Designing a Minibinder for the PpiC Domain of SurA

The surface our binder covers is mostly one face of a helix, hydrophobic in the middle and charged at both ends, with a strand and loop alongside. It belongs to the PpiC domain of the chaperone SurA from Baumannia cicadellinicola subsp. Homalodisca coagulata.

Target sequence: NTTFNLSHMLIPLPEKPSRKQKNEAEALALFLMAQSEKQNDFRELAIKYSTDTQMLNSFSMIGIQHTKLPLILAKHLYGAQKGSVIGPIYSDIGIHILKVHD

The binder has 77 residues and lays its first and third helices against this surface.

Starting sequence: SSKAVSKFATELEGLVKEAFENRDDKAGLEKIAKQVDKLIAKASKEAKKSKDAGQIKNIITILRQLRRLIQNLIEEN

Structure prediction before any mutation:
Amino acid sequence: NTTFNLSHMLIPLPEKPSRKQKNEAEALALFLMAQSEKQNDFRELAIKYSTDTQMLNSFSMIGIQHTKLPLILAKHLYGAQKGSVIGPIYSDIGIHILKVHD
Amino acid sequence: SSKAVSKFATELEGLVKEAFENRDDKAGLEKIAKQVDKLIAKASKEAKKSKDAGQIKNIITILRQLRRLIQNLIEEN
């Protein structure tokens, strides 16, 4: 029974985004992942980089069992190391980024 | 965790910013792609000898994702 301490970020996208919307959101995701490698906190990043037209969502999941995570996220955590920043993960609501703390 | 990881992460951050700022400039994007390729090579050499190899490999993974994004942007222009 594997448990994780995770931070999660969502960069929202509409269900059928344009190619431009996808590319810009991916660029933002890669930028935020780079910031997280410099030990910046996801909550602080969401506050700093949200705009009037792009609200970033962040929350933490402490002691979450692998089997309790949505499959779209859980499948990216197999073999993940402590400190890993994982993403971009596409879904019908946007791009997800995960950080594994423990 | 080391200064090497922070240095590569800072360079990655800069290249992502440049790619976004130059997203409508095909020639600029081609130049940035070459810079990304060079950084991947540099980080790969460091990963072979560093205690922080896992963290550097994470950065390399992100650099490869950036390389694919840059190619998509080039093709759209």

Nothing here is measured in a lab: structures and outcomes alike are computed. Each mutant is made from, and compared with, the best design so far, which we call the reference.

On the binder's first helix, Glu13 rests against target Phe31, hydrogen-bonds to Gln35 and forms a salt bridge with Lys38. What does E13L do?

Prediction: The mutant scores below the reference. Leucine touches target Phe31, Ala34 and Gln35, and binder Thr10 picks up a hydrogen bond to Lys38, but this apparently cannot replace the carboxylate's polar bonds.

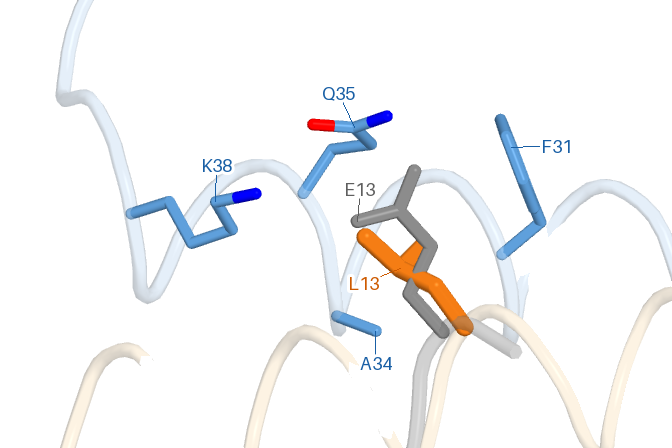
E13L, with the old side chain in gray, the new in orange, and target Phe31, Ala34, Gln35 and Lys38 in blue. Throughout, dashed lines are the polar contacts of just the one model drawn; the text goes by what most predictions agree on, which may be fewer bonds.

On the third helix, Leu66 contacts target Leu30, while Leu69 lies among target Asn23, Glu26, Ala27 and Leu30. How does L66K with L69P fare?

Prediction: The pair is predicted to be strongly deleterious, and no reliable binding pose emerges. Proline may disrupt the helix, and lysine may bring charge into a hydrophobic patch, but we cannot separate their effects.

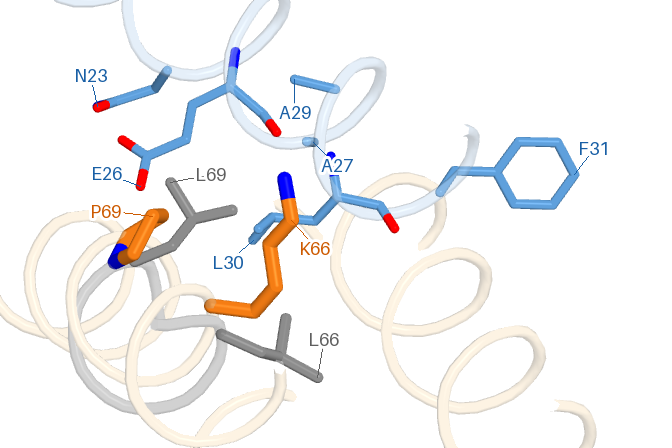
L66K and L69P laid onto the reference pose, near target Asn23, Glu26, Ala27 and Leu30.

Ile62, also on the third helix, leans on target Met33. What if I62L moves the side chain's branch point?

Prediction: The mutant scores level with the reference, which stays. Leucine still meets Met33, and a few contacts lost elsewhere carry no evident cost.

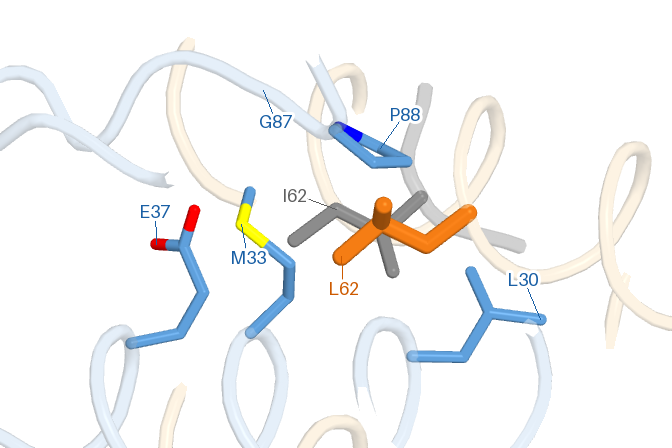
I62L beside target Leu30, Met33 and Glu37.

Back on the first helix, Leu12 covers target Ala34, next to Glu13 and its partners Phe31, Gln35 and Lys38. What do you expect from L12I with E13F?

Prediction: Predicted affinity is much lower, and the binder cannot be placed with confidence. Losing the glutamate's bonds probably contributes, though the bulky ring or isoleucine's branching near the backbone may also matter.

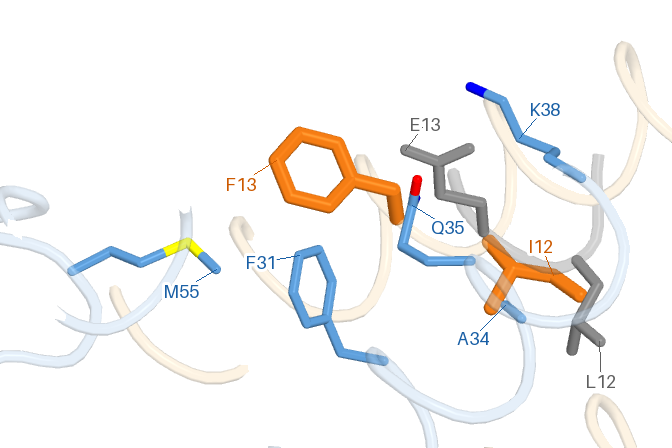
L12I and E13F with target Phe31, Ala34, Gln35 and Lys38.

Along the same helix, Thr10 grazes target Lys38, and Val16 nestles among target Ala27, Leu30 and Phe31. What comes of T10L with V16Y?

Prediction: This mutant scores far below the reference and has no trustworthy pose. Tyrosine may be too large for the valine's space, although neither substitution is tested alone.

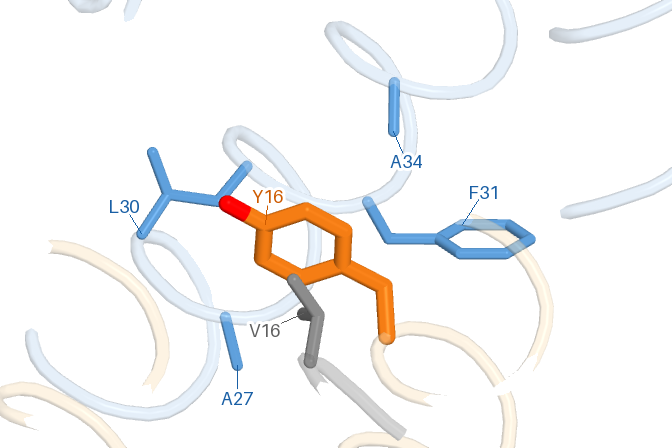
V16Y among target Ala27, Leu30, Phe31 and Ala34.

Near the end of the first helix, Phe20 lies against target Glu24 and Ala27. How does F20M compare?

Prediction: F20M is predicted to be beneficial, and this mutant becomes the reference. Methionine keeps both partners. Binder Thr10 gains a hydrogen bond to target Lys38, while binder Val16 loses touch with Leu30 and Phe31, and binder Leu69 with Leu30. Perhaps the slimmer, flexible side chain lets the helices settle better, but the contacts do not clearly explain the gain.

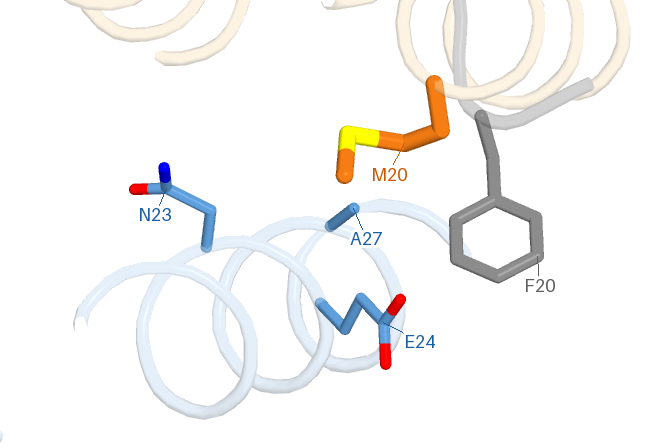
F20M next to target Asn23, Glu24 and Ala27.

Leu73, on the third helix, touches the polar target residue Asn23. What is the effect of L73D?

Prediction: Predicted affinity is far lower. Aspartate scarcely reaches Asn23, and binder Glu76 loses its hydrogen bond to that residue. The leucine's bulk may support this end of the interface, and aspartate is also a poorer helix former.

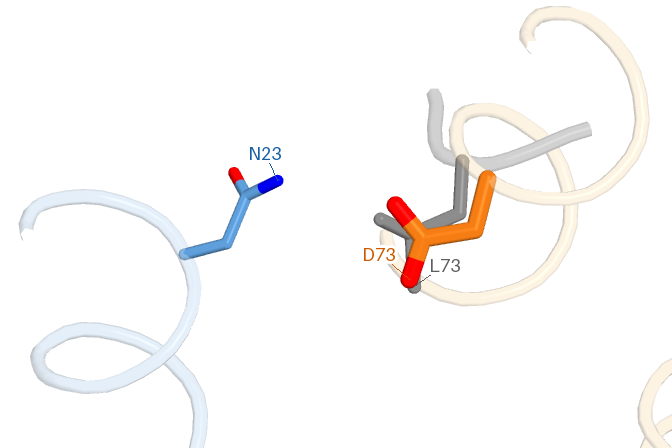
L73D opposite target Asn23.

Binder Met20 now contacts target Glu24 and Ala27, while Glu13 still engages Phe31, Gln35 and Lys38. What happens with two aromatic substitutions, E13F and M20Y?

Prediction: The mutant scores far below the reference, with no dependable pose. Phenylalanine cannot make the glutamate's bonds, and tyrosine may undo the benefit of methionine, so either could contribute.

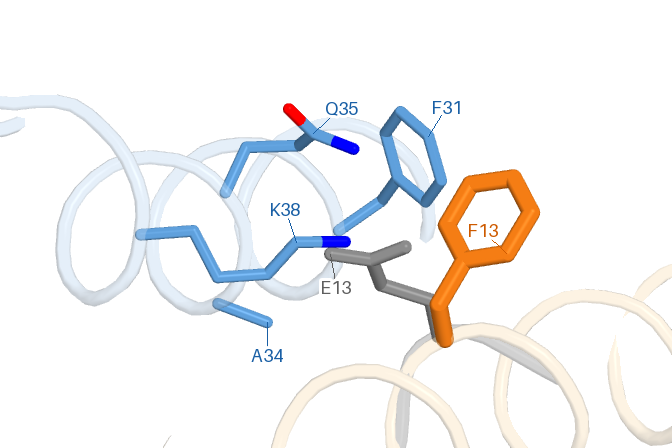
E13F laid onto the reference pose, with target Phe31, Ala34, Gln35 and Lys38.

Gln65, on the third helix, touches target Leu30 and hydrogen-bonds to the backbone of Gly87 in the target's loop. What about Q65F?

Prediction: The substitution is predicted to be neutral and is not kept. The ring lies against target Leu30 and Pro88, so nonpolar contact may offset the missing hydrogen bond, or that bond may be worth little.

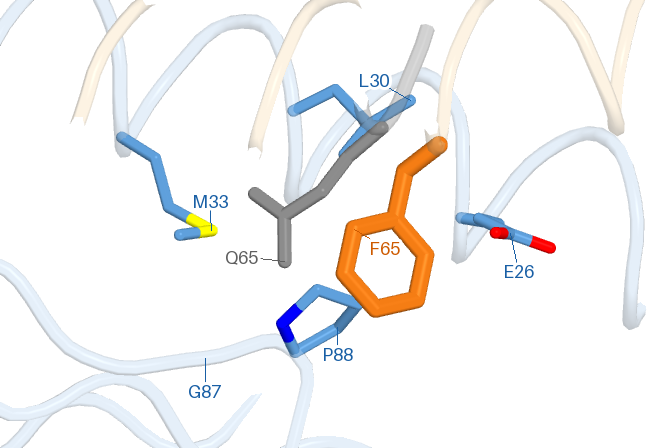
Q65F near target Leu30, Met33, Gly87 and Pro88.

Earlier on that helix, Gln55 only brushes target Glu37. What if Q55Y is combined with Q65S, shortening the side chain that reaches Leu30 and Gly87?

Prediction: Predicted affinity is about the same, and the reference stands. Tyrosine reaches target Gly83, binder Val16 regains Leu30 and Phe31, and serine keeps Leu30 without bonding to Gly87. That bond again looks dispensable.

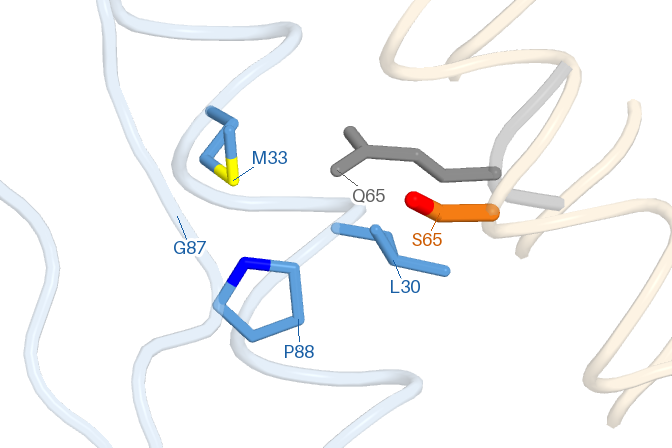
Q65S with target Leu30, Met33, Gly87 and Pro88.

And how does Q65L alone fare in place of the glutamine's contacts with Leu30 and Gly87?

Prediction: It scores alongside the reference, so Gln65 stays. Leucine touches Leu30 and gains no new partner, which suggests that the hydrogen bond needs little compensation.

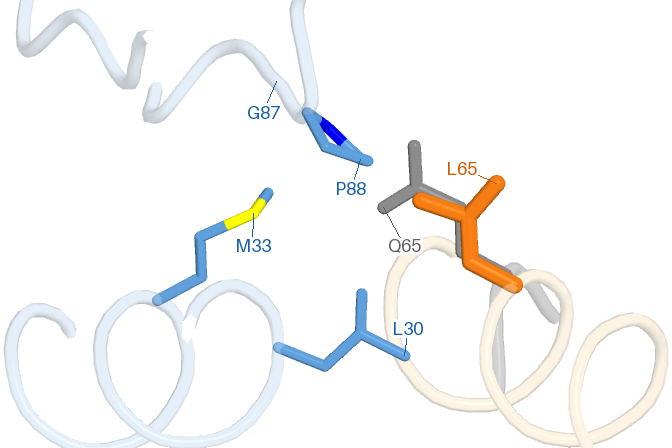
Q65L facing target Leu30, Met33, Gly87 and Pro88.

Next door, binder Leu66 also rests on target Leu30. What does the smaller, more polar side chain of L66T do?

Prediction: L66T is predicted to be neutral and is left behind. Threonine hardly reaches Leu30, but binder Leu69 shifts its contact from Glu26 to Leu30, and binder Ser6 meets Lys38. Neighbors may be able to cover for this position.

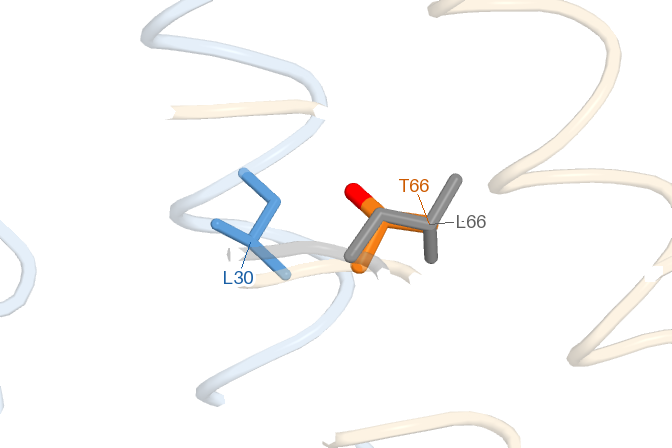
L66T beside target Leu30.

In the reference, binder Leu12 covers target Ala34, and binder Leu69 contacts Glu26 and Ala27. What follows from L12A with L69T, one substitution on each helix?

Prediction: Together they score far below the reference. Alanine makes only glancing contact with Ala34, threonine trades the leucine's packing for a hydrogen bond to Glu26, and binder Leu66 loses Leu30. Thinner hydrophobic packing is the likely cause, though we cannot assign it to one position.

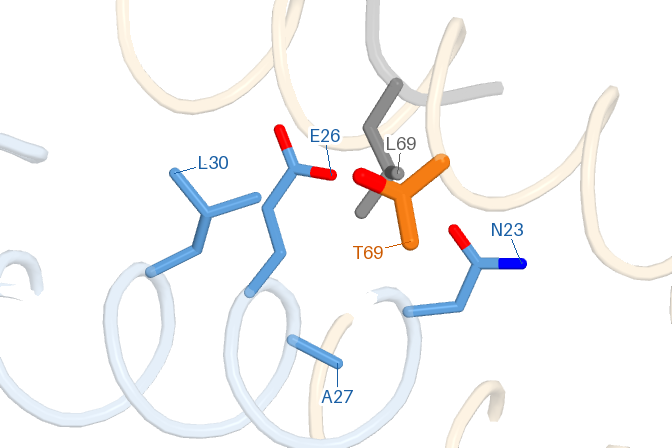
L69T among target Asn23, Glu26, Ala27 and Leu30.

Ala9, on the first helix, sits against target Lys38. What does adding a hydroxyl with A9S do?

Prediction: Predicted affinity is essentially unchanged, and alanine stays. Serine keeps the contact without adding a hydrogen bond, and binder Ser6 also touches Lys38. Either small residue seems to fit.

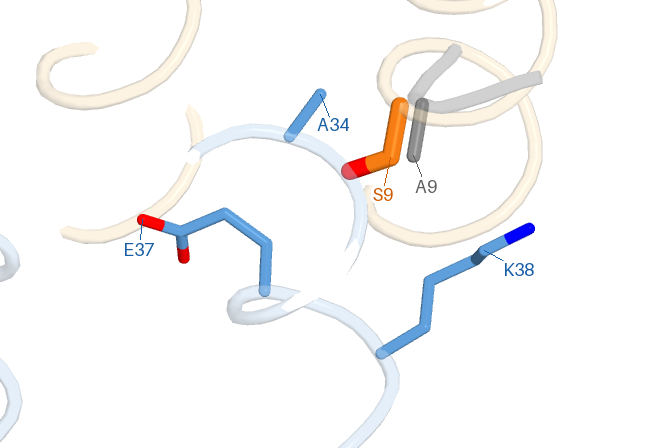
A9S near target Ala34, Glu37 and Lys38.

At the end of the third helix, Glu76 contacts target Arg19 and hydrogen-bonds to Asn23. How does E76L fare together with L66M, which replaces a leucine resting on target Leu30?

Prediction: The pair is predicted to be deleterious. The new leucine still touches Arg19 but cannot bond to Asn23, and methionine only skims Leu30. Either loss could contribute, although L66T loosens the same Leu30 contact without a penalty.

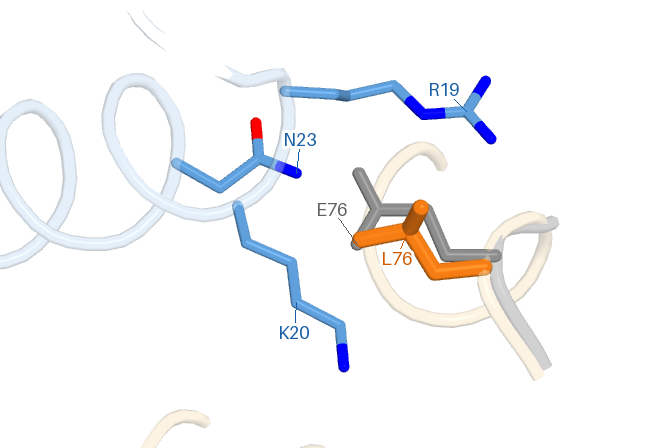
E76L with target Arg19, Lys20 and Asn23, the old binder laid onto the new pose.

Asn58, on the third helix, hydrogen-bonds to target Glu37 and the backbone of Gly83. What about N58R together with E76D, shortening the acid beside target Arg19 and Asn23?

Prediction: Predicted affinity is higher, and both substitutions join F20M in the reference. Arg58 forms a salt bridge with Glu37, keeps the Gly83 bond and reaches target Ser84. Asp76 keeps the Asn23 bond and forms a salt bridge with Arg19, while binder Ser6 gains contact with Lys38. Pairing charges at both ends of the target helix plausibly helps, but neither substitution can claim the credit alone.

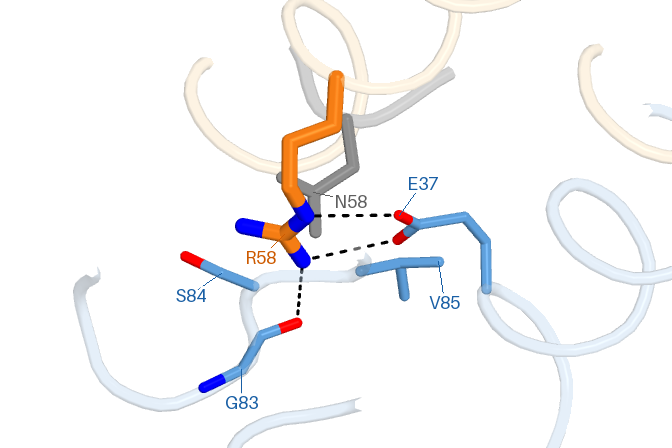
N58R with target Glu37, Gly83, Ser84 and Val85.

Ser6, early in the first helix, now touches target Lys38, and binder Gln65 still meets Leu30 and Gly87. What do you expect from S6Y with Q65L?

Prediction: The mutant scores about even with the reference and is not adopted. Tyrosine keeps the Lys38 contact, binder Glu13 adds packing against that lysine, and leucine meets target Leu30 and Pro88. Both positions appear tolerant.

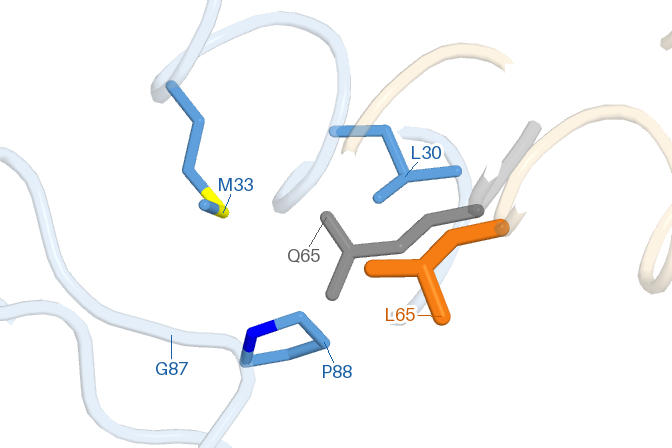
Q65L alongside target Leu30, Met33, Gly87 and Pro88.

Binder Val5 lies just within reach of target Glu37. What if V5Y accompanies E13D, which keeps the charge of the residue engaging Phe31, Gln35 and Lys38?

Prediction: This pair is predicted to be strongly deleterious. Tyrosine remains marginal to Glu37. Aspartate preserves the Gln35 hydrogen bond and Lys38 salt bridge but loses Phe31. Glutamate's length may therefore matter as well as its charge, though an effect of V5Y cannot be excluded.

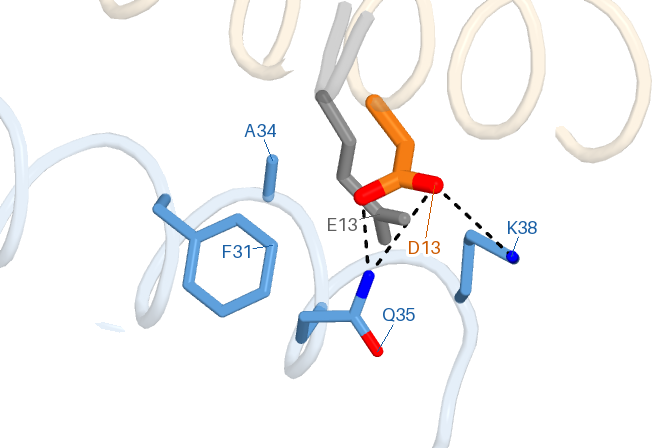
E13D with target Phe31, Ala34, Gln35 and Lys38.

On the third helix, Leu66 touches target Leu30, and Asp76 bonds to target Arg19 and Asn23. How does L66V with D76Y compare?

Prediction: Predicted affinity hardly moves, and the reference is retained. Valine keeps Leu30, while tyrosine lies against Arg19 without either polar bond. Binder Ala9 gains contact with Ala34, Glu13 bonds to the backbone of target Gln35, and Gln65 loses its bond to target Gly87. An acid at position 76 thus seems optional, at least in this combination.

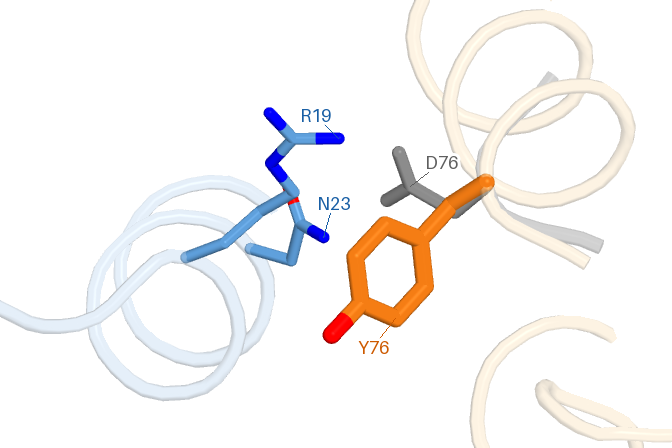
D76Y beside target Arg19 and Asn23.

The best design overall carries F20M, N58R and E76D. It scores far above the starting design, and its interface is predicted with confidence.

Final sequence: SSKAVSKFATELEGLVKEAMENRDDKAGLEKIAKQVDKLIAKASKEAKKSKDAGQIKRIITILRQLRRLIQNLIEDN

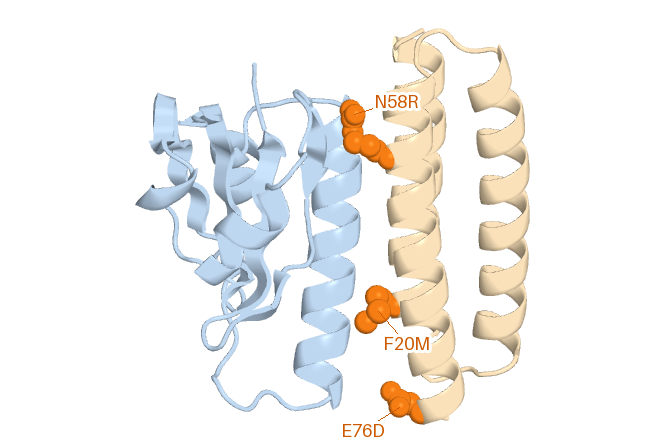
The whole final complex, with the target in pale blue, the binder in pale orange, and the side chains changed by F20M, N58R and E76D as orange spheres.

So what does this target want from a binder? The predictions favor nonpolar side chains along its helix: binder Leu12 over Ala34, Val16 and Met20 at Ala27, Leu69 across Glu26 and Ala27, and Leu73 against Asn23. Methionine is preferred to phenylalanine at position 20, and leucine strongly to aspartate at 73. The evidence for positions 12, 16 and 69 comes only from double mutants.

Around that core, the predictions favor matched polar groups. The clearest case is binder Glu13, which spans target Phe31, Gln35 and Lys38, and every mutant replacing it scores lower. Binder Arg58 and Asp76, facing target Glu37 and Arg19, are favored as a pair, although tyrosine at 76 is tolerated alongside L66V. There is more freedom at binder position 65, and modest changes at 9, 62 and 66 are predicted to be neutral.

The changes to avoid are those that accompany the largest predicted losses: aromatic or shortened side chains at binder position 13, a bulky ring at 16, shrinking 12 and 69 together, aspartate at 73, and proline within the third helix.